# Antibody Fv design against a Tetrahymena kinase domain protein

The target was a kinase domain protein from Tetrahymena thermophila, possibly just one domain of it.

Target sequence: MLILSALQKCQKITNLTLHLSQSNVNLDLAKIIASALEKCQNITNLTLDLRQNNLSQGEQKVIYDQLKNTLKKAKEITVKI

Starting Fv, numbered sequentially along each chain: VH: QVQLVQSGAEVKKPGSSVKVSCKASGGTISRLGISWVRQAPGQGLEWMGWILPIIGLTNYAQKFQGRVIITADESSNTAYMELNSLKSEDTAVYYCAKDLNDETDGELKYRPLGLDIWGQGTMVTVSS VL: DIVLTQTPLSLPVSLGDQASISCRSSQSLVYSDGDNMLHWYLQKPGQSPKLLIYKASNRFSGVPDRFSGSGSGTDFTLKISRVEAEDLGVYFCSQSLGFDQQTFGAGTKLELK

Backbone model:
């Protein structure tokens, strides 16, 4: 019962934007955020705004690849650095 | 419209812990950004930390790091703030408050845009 | 840490007066998209704070148009064009530039002369 309720609420979201600029989000925290999105299986559009967190292009690719693996229905994934 | 209702006043001894509850109605706690803010008697507002339950993301003000634990329980639609190792200077009214978010059916844009709905506050008194 | 300095700390008025409250930030509050992440609250005696203005100049739903916010970067102003009795209380500015720290000004008490 509890698990079904949580999945239904998360599964109603198709478009998610998280504004986490200037928020001291390092690679480890960004990967935790990416893993948590596994609960939201119906996301088709994701924007993760991580500008001004001192993330490199290589780190952006790691985050992007993890999100792509996690969000199987995603049509667009944007990771801003 | 979302409403936030907090647990009742508490009197605590130094060194103990308190856990304040914040129950949401008219909305789903998992889609809300929830902050905890305290106000000592006659003083201003002090941000303690925040949770975004949909992804389980928490952050705490450095002053409270290691003493505060903020959680949410989706089954009871309730957020919690636990403050450990209480001192007399922790005597305050503790508020939960939700972030102003843009959301529609199927879309959530989370951005910390200020705190639009506040609980009624919970007085916590720490005395010997 | 971002420090918000409010002036004045106490503002005595007569009903019908214009009131102006300043909030100055130790750092720019401009977010990556250009928005100013400064907000204003009113706390009436015995009540929880209530949001008045978000992002420097946007009135929250239900807030009368006699309230206006202005400013950018580090200097911000809340103005009340005609003070009413229901406007008395303590005004706080706050910033939410990053999710890792939110801070409040010390407050400005708007009170009758």
């Amino acid at each position: 019962m509890l698990i079904l309720s949580a999945l239904q609420k998360c599964q109603k979201i198709t478009n998610l934007t998280l504004h986490l600029s200037q928020s001291n989000v390092n690679l480890d925290l960004a990967k935790i955020i990416a893993s948590a999105l596994e609960k939201c299986q119906n996301i088709t559009n994701l924007t993760l705004d991580l500008r001004q967190n001192n993330l490199s292009q290589g780190e952006q690719k790691v985050i992007y690849d993890q999100l792509k693996n996690t969000l199987k229905k995603a049509k667009e994934i944007t990771v801003k650095i | 419209q979302v409403q936030l209702v907090q647990s009742g006043a508490e009197v605590k001894k130094p060194g103990s812990s308190v856990k304040v509850s914040c129950k949401a109605s008219g909305g789903t706690i998992s889609r809300l950004g929830i902050s905890w803010v305290r106000q000592a008697p006659g003083q201003g507002l002090e941000w303690m930390g925040w949770i975004l339950p949909i992804i389980g993301l928490t952050n705490y003000a450095q002053k409270f790091q290691g003493r505060v634990i903020i959680t949410a329980d989706e089954s009871s639609n309730t957020a919690y703030m636990e403050l450990n190792s209480l001192k007399s200077e922790d005597t305050a009214v503790y508020y939960c408050a939700k972030d102003l978010n843009d959301e529609t059916d199927g879309e959530l844009k989370y951005r910390p845009l200020g705190l639009d709905i506040w609980g009624q506050g919970t007085m916590v008194t720490v005395s010997s | 840490d971002i420090v918000l300095t409010q002036t004045p700390l106490s503002l005595p008025v007569s009903l019908g007066d214009q009131a102006s409250i300043s909030c100055r930030s130790s750092q720019s509050l401009v977010y990556s998209d250009g928005d100013n992440m400064l907000h204003w609250y009113l706390q009436k005696p015995g009540q929880s704070p209530k949001l008045l203005i978000y992002k420097a100049s946007n009135r929250f739903s239900g807030v009368p148009d006699r309230f206006s916010g202005s400013g950018s970067g580090t200097d911000f102003t809340l103005k009340i064009s005609r003070v009413e009795a229901e406007d008395l209380g303590v005004y706080f500015c706050s910033q939410s530039l990053g999710f890792d720290q939110q801070t409040f000004g010390a407050g400005t008490k708007l009170e009758l002369k």

All structures and binding effects described here were computed, and none was measured.

## The VL loops and the middle of CDR-H3

The first round tried VL Leu97Gln in CDR-L3, and predicted affinity stayed about level with that of the starting design. The leucine had rested against Gln22, in a loop of the target. Glutamine kept that contact and added a hydrogen bond to the same residue. Polar groups give up bonds to water when they pair with each other, which may explain why the extra bond brought no net gain. The starting design remained the incumbent, the best design so far and the basis for the next edit.

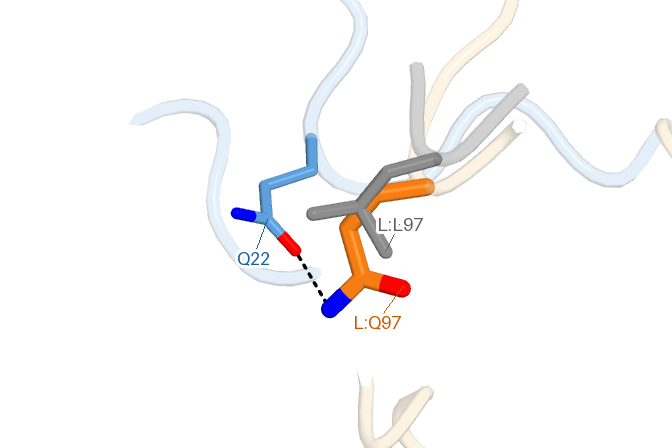
VL Leu97Gln beside target Gln22, with the old side chain in gray, the new one in orange and target residues in blue. Throughout, dashed lines are the polar contacts of just the one model drawn; the text goes by what most predictions agree on, which may be fewer bonds.

In round 2, VH Leu108His in CDR-H3 came out far behind in the prediction. The leucine had packed against target Leu16, while its backbone formed hydrogen bonds with the backbone of target Asn15 and Thr17, pairing the loop with a β-strand. The histidine variant could not be placed on the target with confidence, so its contacts were unknown. A polar ring plausibly made a poor substitute for an aliphatic side chain against a hydrophobic neighbour. Leucine was kept.

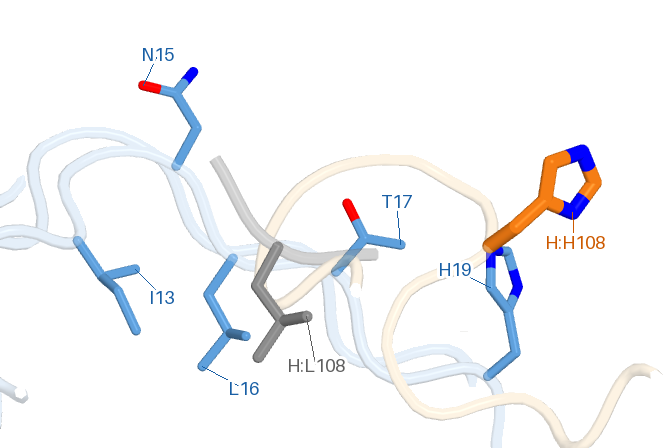
VH Leu108His, laid onto the earlier design's pose, with target Ile13, Asn15, Leu16, Thr17 and His19.

Round 3 introduced VL Ser32Lys in CDR-L1, which was predicted to diminish binding. The serine had hydrogen-bonded to target Ser21 and Arg51 and also lay against the arginine. With lysine, the model again found no reliable binding arrangement. Repulsion between the new positive charge and target Arg51 was a reasonable explanation, though there was no trustworthy structure to check it against. The edit was dropped.

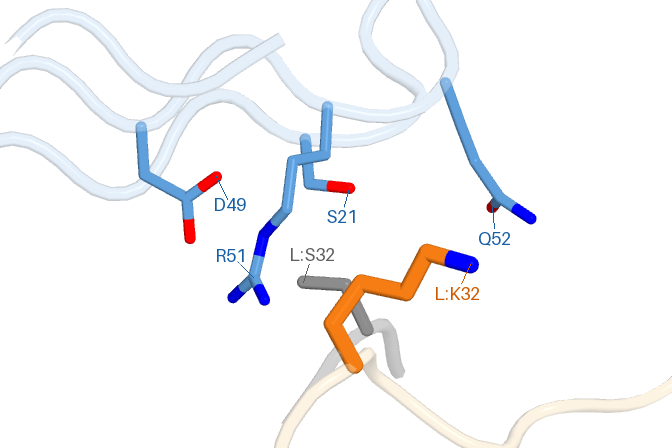
VL Ser32Lys with target Ser21, Asp49, Arg51 and Gln52.

## Along CDR-H3

With VH Lys109Val in round 4, predicted affinity increased. Both the lysine and the valine packed against target Thr17, so the contact partner did not change. Valine is short and branched at its β-carbon, a shape that favors the extended backbone of a strand, whereas lysine is long, flexible and charged. The gain may therefore have come from a steadier strand and a compact fit against the threonine. This variant became the incumbent.

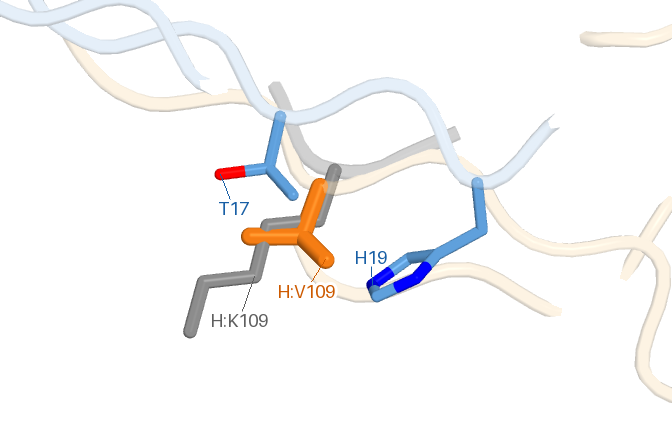
VH Lys109Val with target Thr17 and His19.

VH Pro112Glu, in round 5, left predicted affinity essentially unchanged. The proline had only grazed target His19, and the glutamate made no lasting contact with the target. Exchanging a rigid ring for a flexible acid is a large chemical change, but this position apparently lay too far toward the margin for it to matter. The incumbent kept its proline.

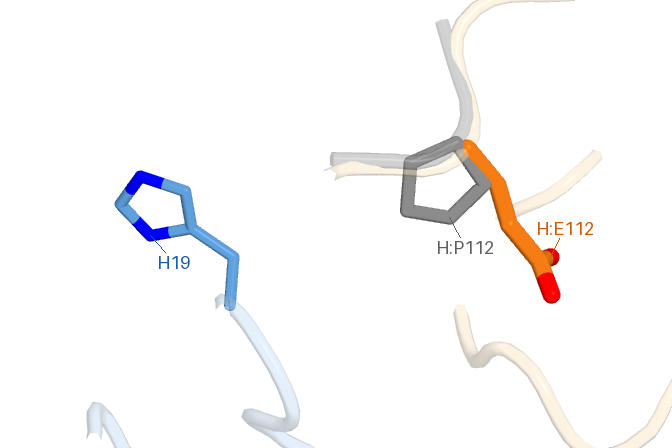
VH Pro112Glu near target His19.

Round 6 tested VH Gly106Val, and the edit was predicted to boost binding. Glycine had formed backbone-to-backbone hydrogen bonds with target Thr14 and Asn15, along with a further bond from its backbone to Thr14. Valine preserved them all. Elsewhere, VH Ile54 lost its packing against target Ile13, and VH Leu57 lost its packing against target Ile33.

The contacts alone did not account for the gain. One possibility was that valine, which allows far fewer backbone conformations than glycine, held the loop closer to the shape needed for strand pairing. The edit joined VH Lys109Val in the new incumbent.

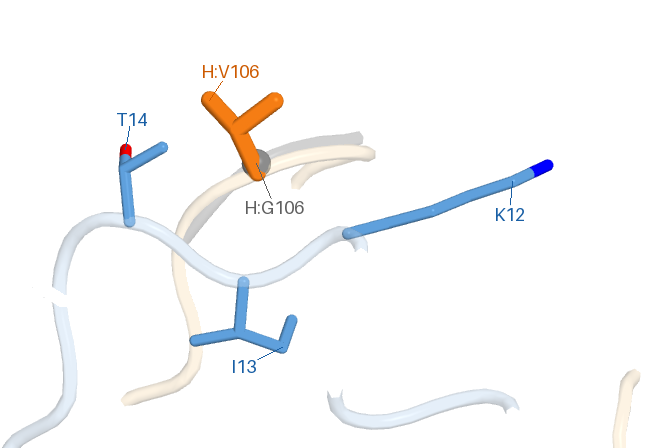
VH Gly106Val with target Lys12, Ile13 and Thr14.

## The flanking loops, CDR-L1 and CDR-H2

Round 7 returned to CDR-L1 with VL Ser32Leu, which came out roughly even with the incumbent in the prediction. Leucine gave up the serine's hydrogen bonds to target Ser21 and Arg51, and packed against target Arg51 and Gln52. Next door, VL Tyr31 shifted its hydrogen bond from the backbone of target Ser21 to that residue's side chain.

The serine's bonds thus seemed replaceable by packing. Since a larger neutral residue was tolerated, the trouble with lysine in round 3 was more likely its charge than its size. Serine stayed in place.

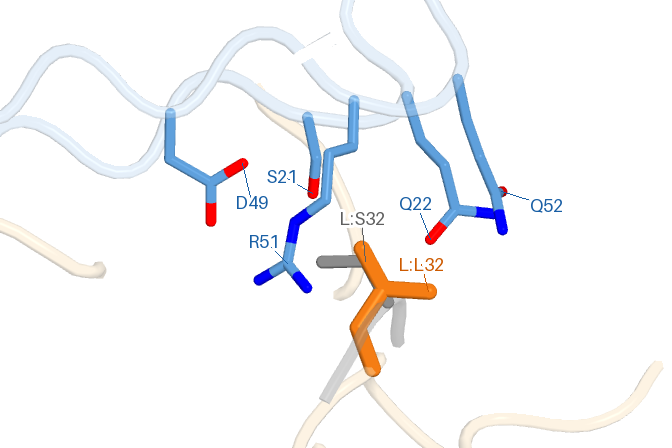
VL Ser32Leu with target Ser21, Gln22, Asp49, Arg51 and Gln52.

The edit in round 8, VH Pro53Ile in CDR-H2, was expected to enhance affinity. The proline had packed against target Leu7, whereas the isoleucine merely brushed target Lys39. The new packing came from its neighbours: VH Ile54 settled against target Cys40, and VH Leu57 regained its contact with target Ile33, on a helix.

Removing the proline's backbone constraint probably let the loop present its other hydrophobic side chains more effectively. An edit can thus help even when the edited residue itself makes little contact. VH Pro53Ile was carried into the incumbent.

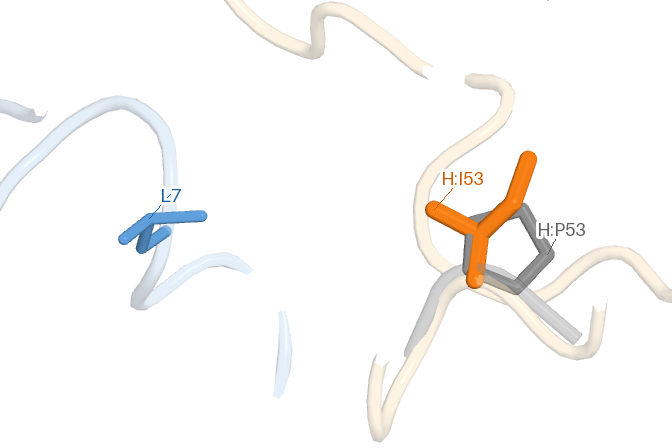
VH Pro53Ile with target Leu7.

## The side chains beside the target strand

Predicted affinity decreased in round 9, which tried VH Tyr110Phe. Phenylalanine retained the tyrosine's backbone hydrogen bonds with target Thr17 and His19, and VL Tyr31 even gained hydrogen bonds to target His19 and Asp49. These contacts did not explain the decline. The edit removed only a hydroxyl group, which may have helped to position the ring or the loop, or to keep the ring's tip compatible with water. Tyrosine was retained.

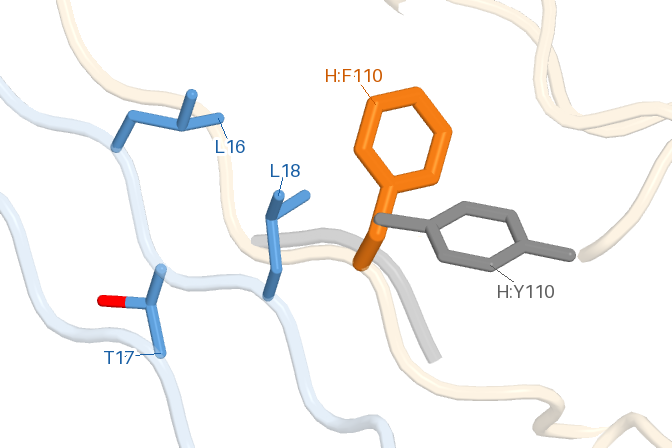
VH Tyr110Phe with target Leu16, Thr17 and Leu18.

In round 10, VH Leu108Val came out behind in the prediction. In the incumbent, the leucine packed against target Ile13 and Leu16 and paired through its backbone with target Asn15 and Thr17. Valine kept the same partners, but it is one carbon shorter and probably filled the hydrophobic space less completely. Although valine had helped at VH positions 106 and 109, its preference for strands was apparently not enough where the side chain needed reach. The edit was set aside.

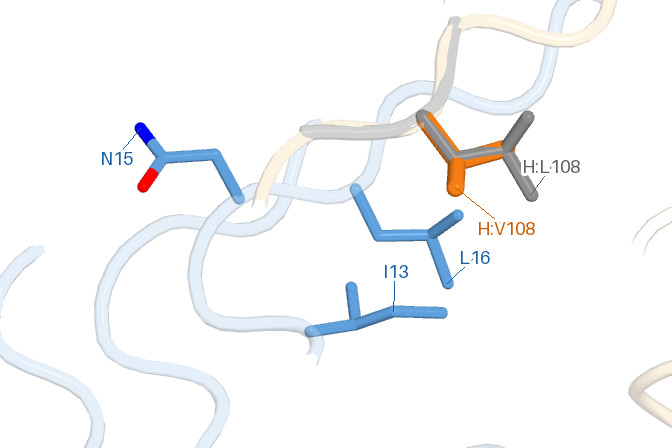
VH Leu108Val with target Ile13, Asn15 and Leu16.

Round 11 placed a larger residue at the same site with VH Leu108Trp, and predicted affinity decreased sharply. Tryptophan maintained the backbone pairing and the packing against target Ile13 and Leu16, and extended to target Leu18. However, VH Ile54 lost contact with target Cys40, and VH Ile55 lost contact with target Ile33.

The bulky indole may have pushed CDR-H2 away from the target's helical surface. Taken together, the histidine, valine and tryptophan variants suggested a site selective for both hydrophobicity and size. Leucine remained in the incumbent.

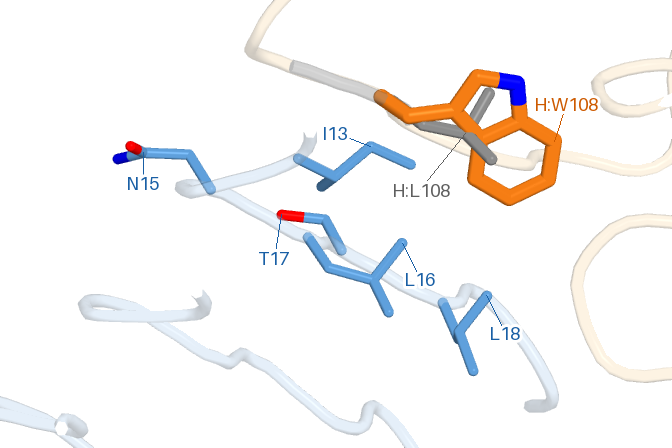
VH Leu108Trp with target Ile13, Asn15, Leu16, Thr17 and Leu18.

## The surrounding loops and the face of the strand

VL Val30Pro, the CDR-L1 edit of round 12, made no appreciable difference to predicted binding. Both valine and proline had only a glancing contact with target Gln22. The adjacent VL Tyr31 gained a hydrogen bond to the backbone of target His19, without any evident benefit. This peripheral position seemed able to accept a backbone constraint, and the incumbent was left as it was.

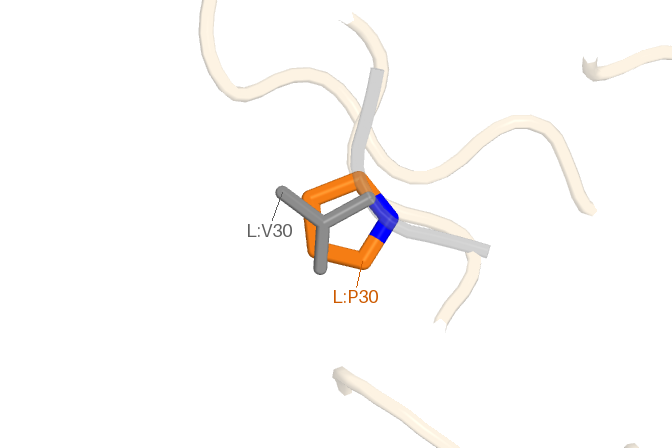
VL Val30Pro, with no target residue near enough to be drawn.

Round 13 brought VH Ile54Pro into CDR-H2, an edit expected to reduce affinity greatly. The isoleucine had packed against target Cys40, while proline made only faint contact with target Cys10 and Ile13. The losses also spread: VH Ile55 came away from target Ile33 and Ala36, and VH Arg31 from target Ile13.

Proline probably reshaped the loop as well as shortening a hydrophobic side chain. This agreed with round 8, in which removing a proline from the adjacent position had been accompanied by new CDR-H2 packing. Isoleucine was kept.

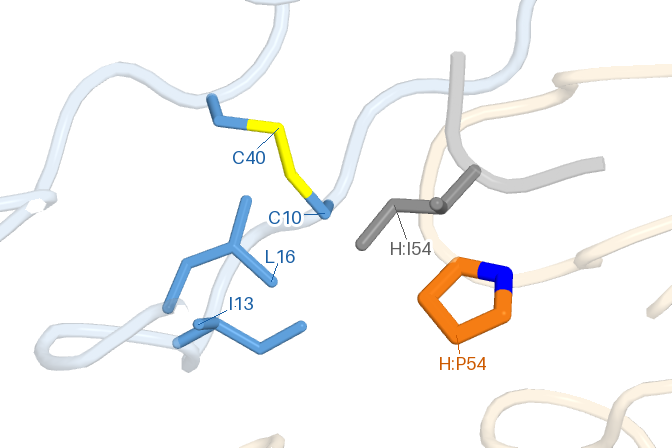
VH Ile54Pro with target Cys10, Ile13, Leu16 and Cys40.

In round 14, VH Arg31Phe in CDR-H1 was predicted to diminish binding. The arginine had lain against target Ile13. Phenylalanine kept that contact and added one with target Lys9, while VH Arg111 gained a hydrogen bond to target His19. The added contacts offered no explanation for the outcome. Arginine can pack with its aliphatic stem while leaving its charged tip in water, which may have suited this site better than a rigid nonpolar ring. The edit was not adopted.

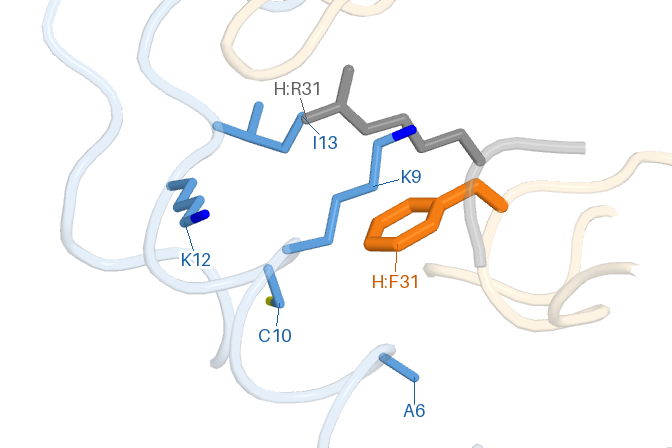
VH Arg31Phe with target Ala6, Lys9, Cys10, Lys12 and Ile13.

Round 15 tested VH Val109Tyr, which fell far behind the incumbent in the prediction. Valine had packed against target Thr17. Tyrosine did so too, and also packed against and hydrogen-bonded to target His19, so the contacts did not explain the large loss. Because valine had now come out ahead of both lysine and tyrosine, the likeliest reading was that this position favored a compact, β-branched side chain over a long or bulky one. Valine stayed.

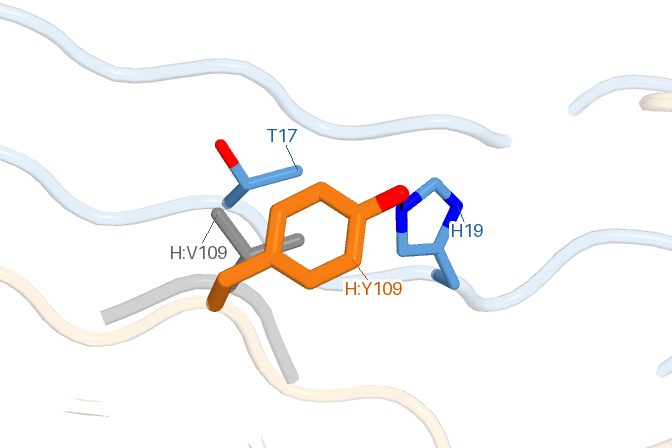
VH Val109Tyr with target Thr17 and His19.

## The complete interface

The best design overall was the incumbent established in round 8, carrying VH Pro53Ile/Gly106Val/Lys109Val with an unchanged VL. It came out far ahead of the starting design in the prediction, although confidence in its modelled interface was only moderate.

Final Fv: VH: QVQLVQSGAEVKKPGSSVKVSCKASGGTISRLGISWVRQAPGQGLEWMGWILIIIGLTNYAQKFQGRVIITADESSNTAYMELNSLKSEDTAVYYCAKDLNDETDVELVYRPLGLDIWGQGTMVTVSS VL: DIVLTQTPLSLPVSLGDQASISCRSSQSLVYSDGDNMLHWYLQKPGQSPKLLIYKASNRFSGVPDRFSGSGSGTDFTLKISRVEAEDLGVYFCSQSLGFDQQTFGAGTKLELK

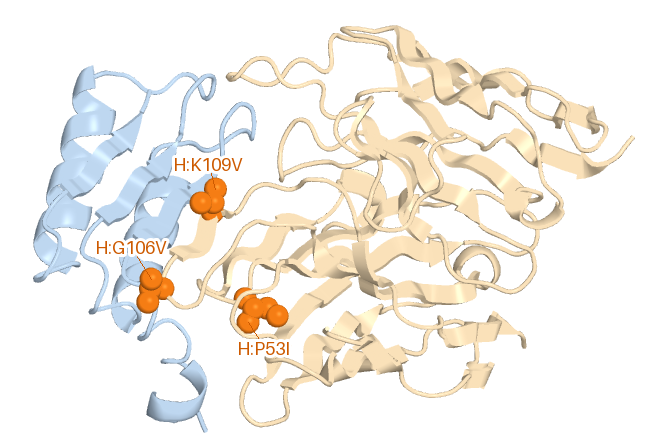
The whole final complex, with the target in pale blue, the binder in pale orange and the side chains that differ from the start as orange spheres.

The predictions favored a binder built around backbone pairing between CDR-H3 and the target segment from Thr14 to His19, carried by VH Val106, Leu108 and Tyr110. Valine was preferred at VH positions 106 and 109, plausibly because it supported the strand. VH position 108 called for a medium-sized aliphatic side chain against target Ile13 and Leu16, and VH position 110 did better with tyrosine than with phenylalanine.

Beside the strand, the predictions favored hydrophobic packing from CDR-H2, with isoleucine in place of proline at VH position 53. VH Ile54 met target Cys40, VH Ile55 met target Ile33, Ala36 and Leu37, and VH Leu57 met target Leu29 and Ile33. Arginine was preferred to phenylalanine at VH position 31, against target Ile13.

VL covered the target loop from Leu20 to Val25 through its own Tyr31, Ser32, Leu97, Phe99 and Asp100. Of these, position 32 accepted serine or leucine, and position 97 leucine or glutamine. The contacts of VL Tyr31, Phe99 and Asp100, like the salt bridge between VH Asp105 and target Lys12, were never tested by editing those residues.

The predictions argued against proline at VH positions 53 and 54, bulky rings at VH positions 108 and 109, a shorter or polar residue at VH position 108, and lysine at VL position 32 beside target Arg51. They favored side chains that fitted the strand pairing and preserved the CDR-H2 packing over those that simply added contacts.